The target is a C-type lectin domain-containing protein from Caenorhabditis.

Target sequence: MNSLFFISLLFSIFYAKTATATCSTNFTPFQGLNYALIPTNADWDTSLVACQDCGADMMGMPYGDNKTFVEQTLGVNTVAWDTAWVNIKSDGWCSFYTFKSNKQFFGTNCESTAAYVLCVKN

Starting nanobody sequence: EVQLVESGGGLVQPGRSLTLSCAASGFTFSGAQMGWYRQAPGKQRELVAAIGGSTPFYIDSVRGRFTISRDNAKNSIYLQMNSLRPEDTALYYCARDEFIREENKLNLYWGQGTQVTVSS

Here is the predicted structure of the unmutated complex.
Amino acid sequence: MNSLFFISLLFSIFYAKTATATCSTNFTPFQGLNYALIPTNADWDTSLVACQDCGADMMGMPYGDNKTFVEQTLGVNTVAWDTAWVNIKSDGWCSFYTFKSNKQFFGTNCESTAAYVLCVKN
Amino acid sequence: EVQLVESGGGLVQPGRSLTLSCAASGFTFSGAQMGWYRQAPGKQRELVAAIGGSTPFYIDSVRGRFTISRDNAKNSIYLQMNSLRPEDTALYYCARDEFIREENKLNLYWGQGTQVTVSS
Repeated sequence: MNSLFFISLLFSIFYAKTATATCSTNFTPFQGLNYALIPTNADWDTSLVACQDCGADMMGMPYGDNKTFVEQTLGVNTVAWDTAWVNIKSDGWCSFYTFKSNKQFFGTNCESTAAYVLCVKN
Repeated sequence: EVQLVESGGGLVQPGRSLTLSCAASGFTFSGAQMGWYRQAPGKQRELVAAIGGSTPFYIDSVRGRFTISRDNAKNSIYLQMNSLRPEDTALYYCARDEFIREENKLNLYWGQGTQVTVSS
């Protein structure tokens, strides 16, 4: 009785610690997927974790209809040259998406800071 | 083979100006996304400015002081650096950013760099 109770309590505490990543961000549906712009103000790796804490992945570079949705809906409150991490990483180099600045992507070191990250989930 | 050759670096006093140049070859230059990066001693290389289609991008610490431009007739990009500060001291690299959409991958091609030193 007491040993099973202590094992069950310890398992619950351990599970709670590993499962208590919380997500307070609302996701917006678009074309069958769900998206968010999260204000992380962090490097690429930390921003990936912010997406993962919401059950999401980092979004790829937006183009076409997705770019319009990112600019006009997700980024409605962004200002010119605000940066968001996207899922482009190779050999220590990562890429920003830039808002309201004719929307060029740029390579930079992954330890740089972006204001946001773009996330996507089912 | 992509080749990028930087020039125009030097030793200058704080508050002064320099113009960096980069001559490019080995790829279709018109429309290519290009940038300037810098590496200070003991630090990682960082983006400074980039230009591709239209409006250039700048990092916050140089916006308003630096201007990137391109001359497609000369296959060249430039960085006009005004109001230089000691923290601008770095090896400056010209770079070409190539996005490979099928692999979702960014390839960066580098020159050898040109040294900028801002010191009294």

None of these binders has been made or tested, so every structure and every effect on binding is a prediction.

Upon F57L, in the binder's CDR2, the complex is predicted to form less readily. Leucine keeps the position hydrophobic but gives up the aromatic ring. Neither this variant nor the starting design settles reliably on the target, so there are no contacts to explain the drop. The starting design remains the baseline.

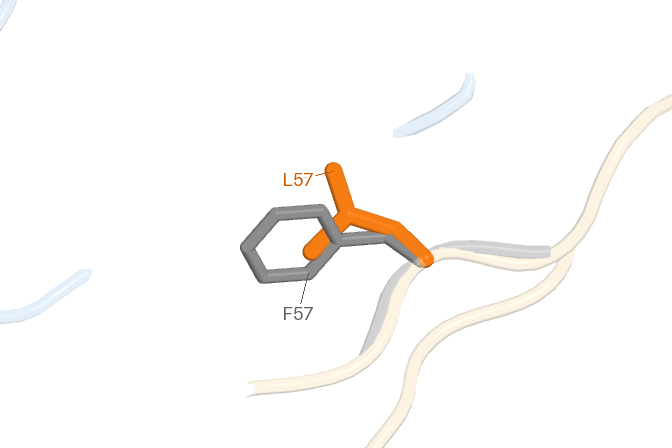
F57L, with the old binder overlaid on the new pose, the old side chain in gray and the new in orange; target residues, blue in these close-ups, are too distant to appear here. The close-ups each come from a single predicted structure, whose polar contacts are dashed; some don't hold up in repeat predictions, and the text doesn't count them.

Owing to R101T, the modeled complex weakens. This CDR3 change trades a long, positively charged arginine for a short, neutral threonine. The binder's placement stays uncertain, so we can't tell whether charge or reach is the issue.

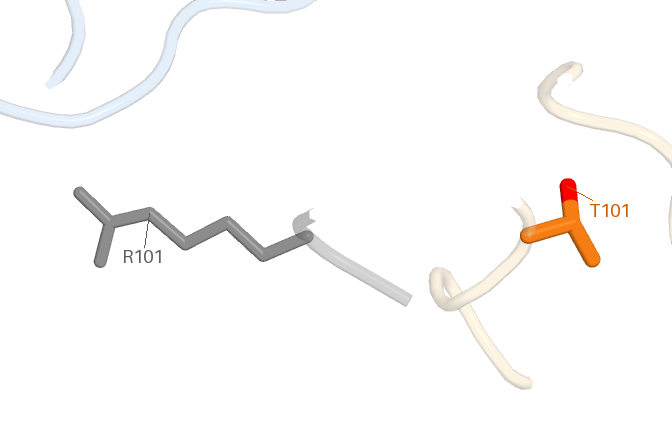
R101T, with the old binder overlaid on the new pose and no target residue near enough to draw.

Next it is K105L whose consequences we follow: predicted binding worsens. Swapping this CDR3 lysine for leucine adds hydrophobic surface, but no dependable binding mode comes with it, and the lysine stays.

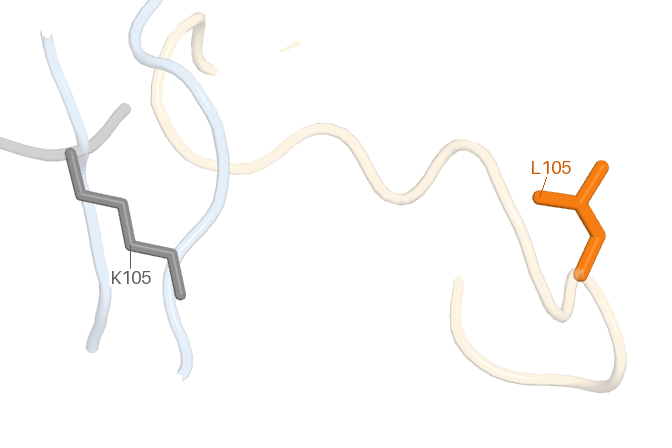
K105L, with the old binder superimposed on the new pose and no target residue in range.

Here is the call for F57I: predicted binding is down. Isoleucine, which branches closer to the backbone than leucine, also falls short of the CDR2 phenylalanine. The model is again too unsure of the docking to offer a reason.

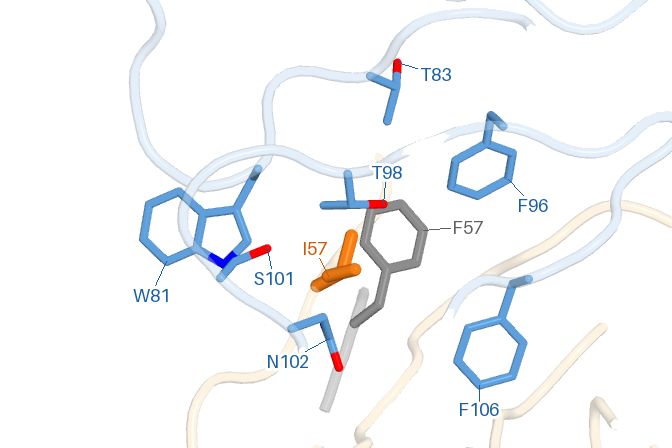
F57I, shown with target residues including Trp81, Thr83, Phe96 and Phe106.

What is modeled in this case is F57A, and it appears to impair binding. Alanine cuts the side chain back to a methyl group, and the placement is still unresolved. With leucine, isoleucine and alanine all ranking below phenylalanine, a reasonable inference is that this position benefits from a large, flat ring.

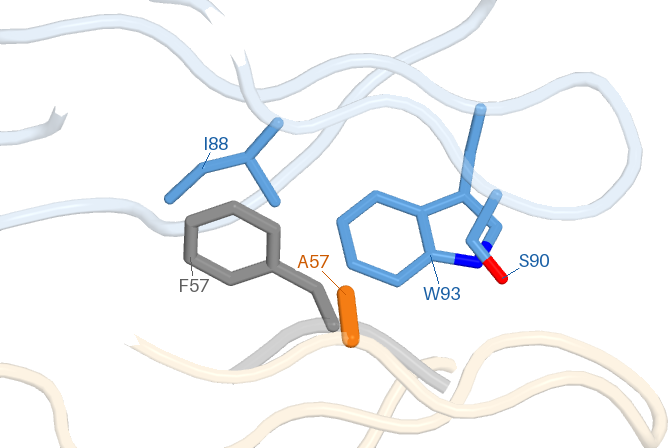
F57A, with the old binder overlaid on the new pose, beside target Ile88, Ser90 and Trp93.

Upon L106K, the complex is expected to form less readily. The change puts a flexible, charged side chain where CDR3 had a hydrophobic one. Lysine would be costly to bury, though without a trustworthy structure on either side of the comparison, that explanation is a guess.

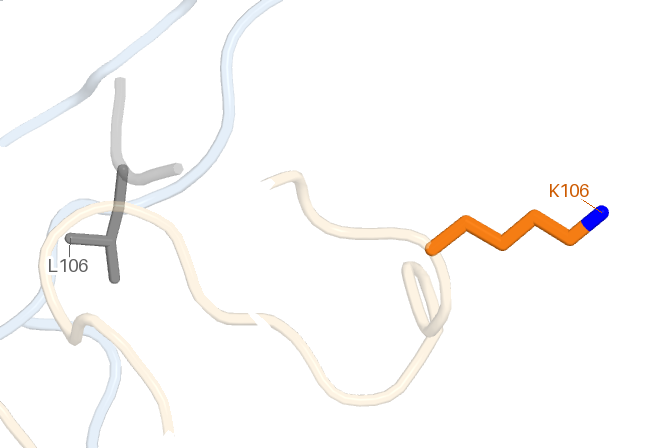
L106K, with the old binder laid over the new pose and no target residue close by.

Owing to R101N, the predicted complex weakens. Asparagine, like threonine, is shorter than the CDR3 arginine and uncharged. Both results suggest that length or positive charge is useful here, but no reliable contacts show why. The baseline is still the starting design.

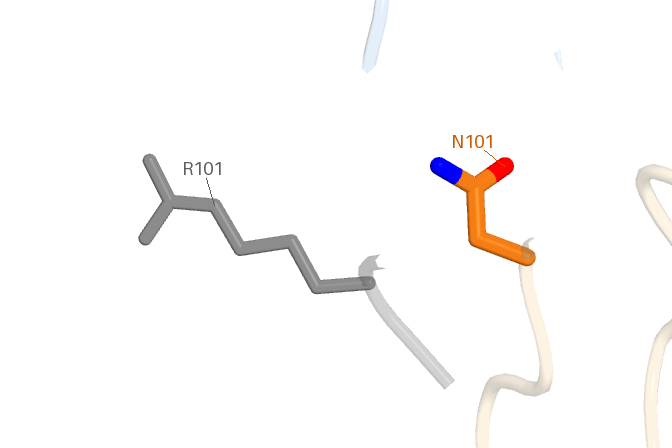
R101N, with the old binder superimposed on the new pose and no target residue within drawing distance.

Now it is F99Y whose consequences we look at: predicted binding improves. Tyrosine adds just a hydroxyl to this CDR3 ring, yet the binder now takes up a well-defined position, with its Tyr99 resting against the target's Ile88 and Phe105.

An aromatic ring suits those hydrophobic neighbors, and a polar tip may be more comfortable than phenylalanine's wherever the ring meets water. No hydrogen bond from the hydroxyl to the target shows up, however, so the contacts only partly explain the gain. F99Y is carried forward as the new baseline.

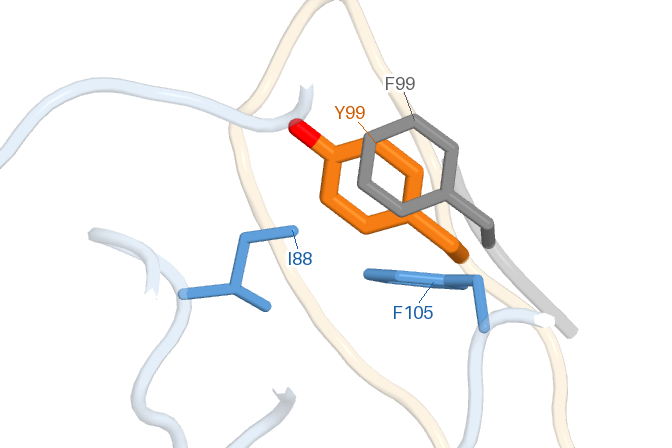
F99Y, shown with target Ile88 and Phe105.

Here is the call for D97V: predicted binding is up, by a lot. In the baseline, Asp97 of CDR3 lies against target Phe106 and hydrogen-bonds to the backbone of target Gly107. Valine loses that bond and only grazes the target's Phe105 and Gly107. Elsewhere, binder Leu106 gains packing with target Ile88 and Cys94, while binder Ser54 loses its contact with target Asn102 and its hydrogen bond to target Gln104.

Why would giving up hydrogen bonds help? A carboxylate pays heavily to shed its water beside a hydrophobic patch, and a backbone bond may not repay that cost. Valine probably avoids the penalty, and it may also let the rest of CDR3 settle better. The baseline becomes D97V/F99Y.

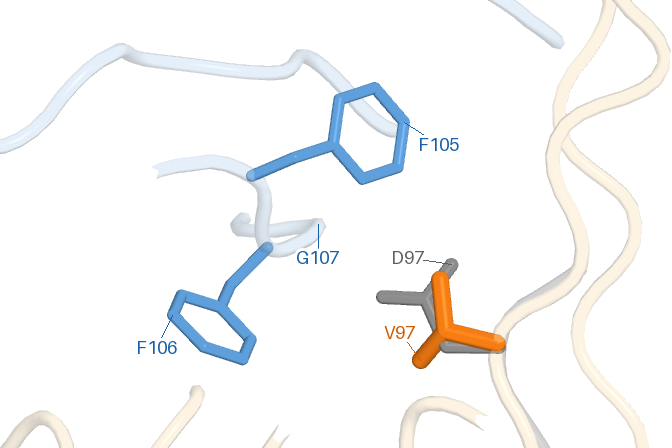
D97V, shown with target Phe105, Phe106 and Gly107.

What is modeled next is G52A, and it appears to enhance binding. The CDR2 glycine has no consistent contact with the target, whereas alanine's methyl tucks against target Lys103 and Phe105. It plausibly fills a small gap, and alanine may also make the loop less floppy.

Farther away, the backbone of binder Leu47 picks up a hydrogen bond to target Asn109, and binder Leu106 gains packing with target Ser90. In exchange, binder Gln44 loses its hydrogen bond to target Glu111, and binder Arg45 comes off target Trp93. The change is kept, making the baseline G52A/D97V/F99Y.

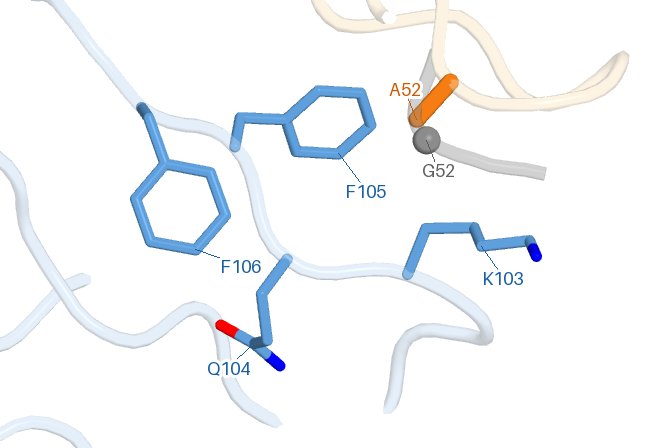
G52A, shown with target Lys103, Gln104, Phe105 and Phe106.

Upon I51W, the complex is predicted to form less readily. Ile51 in CDR2 only brushes target Phe105, and the much larger tryptophan does no more than brush target Phe106. Meanwhile, binder Ala52 and Thr55 both lose their packing against target Lys103, and binder Leu106 loses its packing with target Ser90, although binder Arg45 returns to target Trp93. The bulk seems to disturb CDR2 while offering the target little new surface. Isoleucine stays.

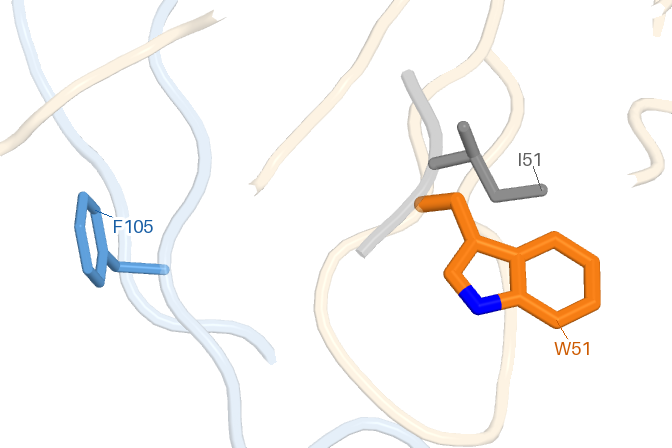
I51W, shown with target Phe105.

Owing to Q33F, the modeled complex weakens sharply. Gln33 in CDR1 both leans on target Phe105 and hydrogen-bonds to the backbone of target Phe106. Phenylalanine packs against both residues, but it cannot make the bond.

Binder Leu47 also loses its backbone bond to target Asn109, and binder Leu106 its packing with target Ser90. New hydrogen bonds from binder Gln44 to target Asn109 and Glu111, along with binder Arg45 meeting target Trp93, don't make up the difference. The baseline stands.

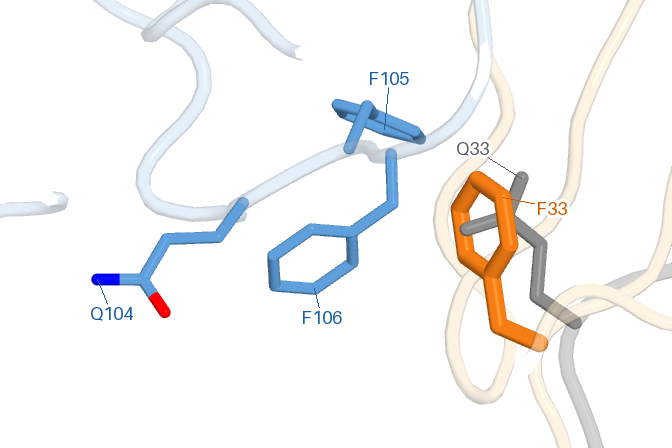
Q33F, shown with target Gln104, Phe105 and Phe106.

It is Q33L whose consequences come next: predicted binding worsens greatly. Leucine also contacts target Phe105 and Phe106 without the hydrogen bond. Binder Leu47 again loses its bond to target Asn109, and binder Ala52 slips off target Phe105, while binder Gln44 and Arg45 gain contacts with target Asn109 and Trp93, respectively.

Leucine is much closer to glutamine in size, so bulk alone is an unlikely explanation for both results. The common loss is the amide, which suggests that the target's backbone needs a polar partner here, even among aromatic side chains. Gln33 is retained.

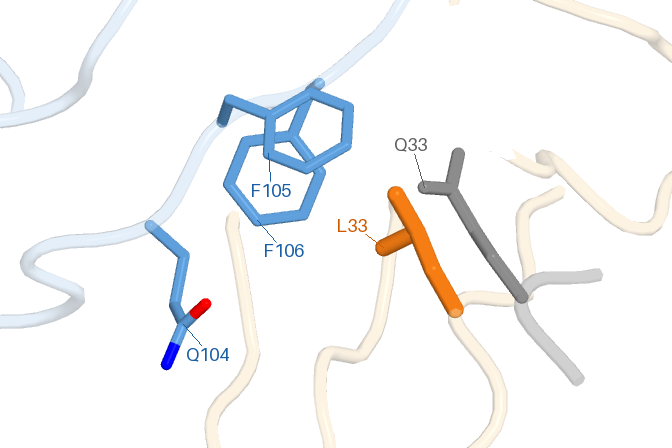
Q33L, shown with target Gln104, Phe105 and Phe106.

Here is the call for A50Y: predicted binding is far down. Ala50 in CDR2 sits against target Phe105. Tyrosine reaches target Phe106 as well, but the whole binder shifts, and packing is lost between binder Ala52 and target Lys103 and between binder Leu106 and target Ser90. The likely reading is that a methyl fits this space and a ring pushes the partners out of register. Alanine stays.

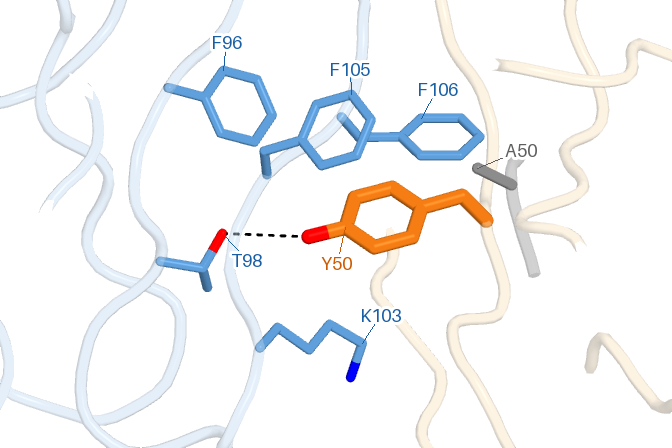
A50Y, shown with target Phe96, Thr98, Lys103, Phe105 and Phe106.

What is modeled here is T55M, and it appears to impair binding. Thr55 in CDR2 rests on target Lys103. Methionine keeps that contact and extends to target Phe105, with nothing else changing at the interface. The contacts don't explain this result, though ordering a long, flexible side chain may cost more than the added packing returns. The baseline is unchanged.

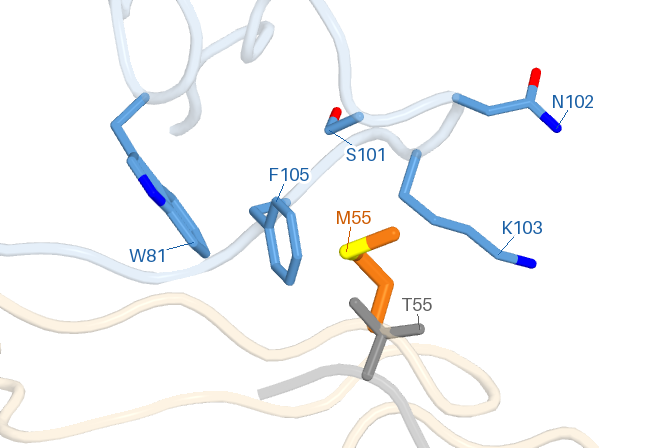
T55M, shown with target Trp81, Ser101, Asn102, Lys103 and Phe105.

Upon L106I, the complex is predicted to form about as readily as before. Leu106 in CDR3 nestles among the target's Ile88, Ser90, Trp93 and Phe106, and its backbone hydrogen-bonds to that serine. Isoleucine keeps the bond and most of the packing, exchanging target Phe106 for Cys94 and Gly107. This site seems to accept either branched hydrophobic shape. With no clear gain, the baseline keeps leucine.

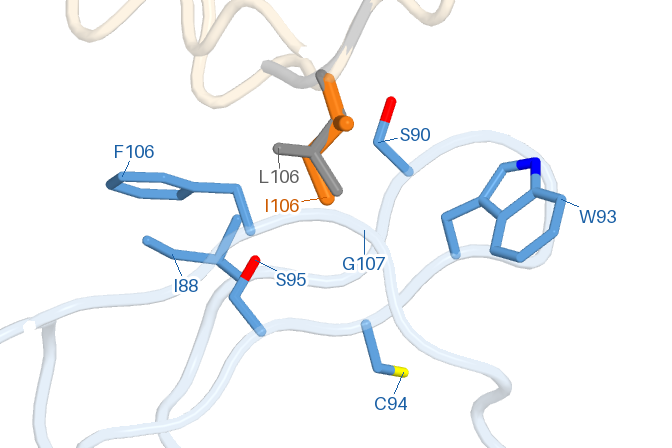
L106I, shown with target residues including Ile88, Ser90, Trp93, Cys94, Phe106 and Gly107.

The top-ranked variant of the series is G52A/D97V/F99Y. It has a confidently modeled interface and is predicted to bind far better than the starting design.

Final sequence: EVQLVESGGGLVQPGRSLTLSCAASGFTFSGAQMGWYRQAPGKQRELVAAIAGSTPFYIDSVRGRFTISRDNAKNSIYLQMNSLRPEDTALYYCARVEYIREENKLNLYWGQGTQVTVSS

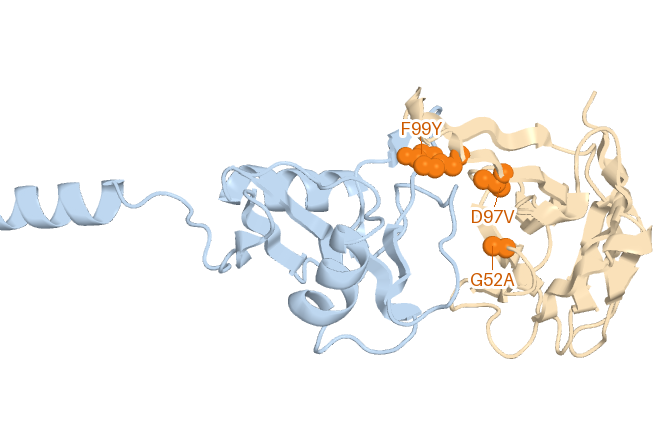
The whole final complex, with the target in pale blue, the binder in pale orange and the side chains that differ from the start as orange spheres.

So what does this target want from a binder? The predictions favor covering its hydrophobic surface around Ile88, Trp93, Phe105 and Phe106 while pairing the nearby backbone with polar groups. In CDR3, that means valine over aspartate at 97, tyrosine over phenylalanine at 99, and leucine or isoleucine at 106. Binder Tyr37, Leu108 and Trp110 gather around target Trp93.

In CDR2, the predictions favor alanines at 50 and 52 against target Phe105, and threonine at 55 against target Lys103. They also favor phenylalanine at 57, which in the final model lies among target Trp81, Thr83, Phe96 and Phe105. Among the polar contacts, the best supported is binder Gln33 bonding to the backbone of target Phe106. Binder Tyr37 and Asn104 bond to the backbones of target Gly107 and Asn87, respectively, and the backbones of binder Arg45 and Leu47 hold target Asn109, though no variant probes those positions.

The predictions argue against hydrophobic replacements for binder Gln33, large rings at 50 or 51, and methionine at 55. They also disfavor lysine at 106 and the tested replacements of binder Phe57, Arg101 and Lys105, although those comparisons lack reliable structures. Touching more of the target is not enough: the favored side chains appear to be those that fit the available space and leave their neighbors' contacts in place.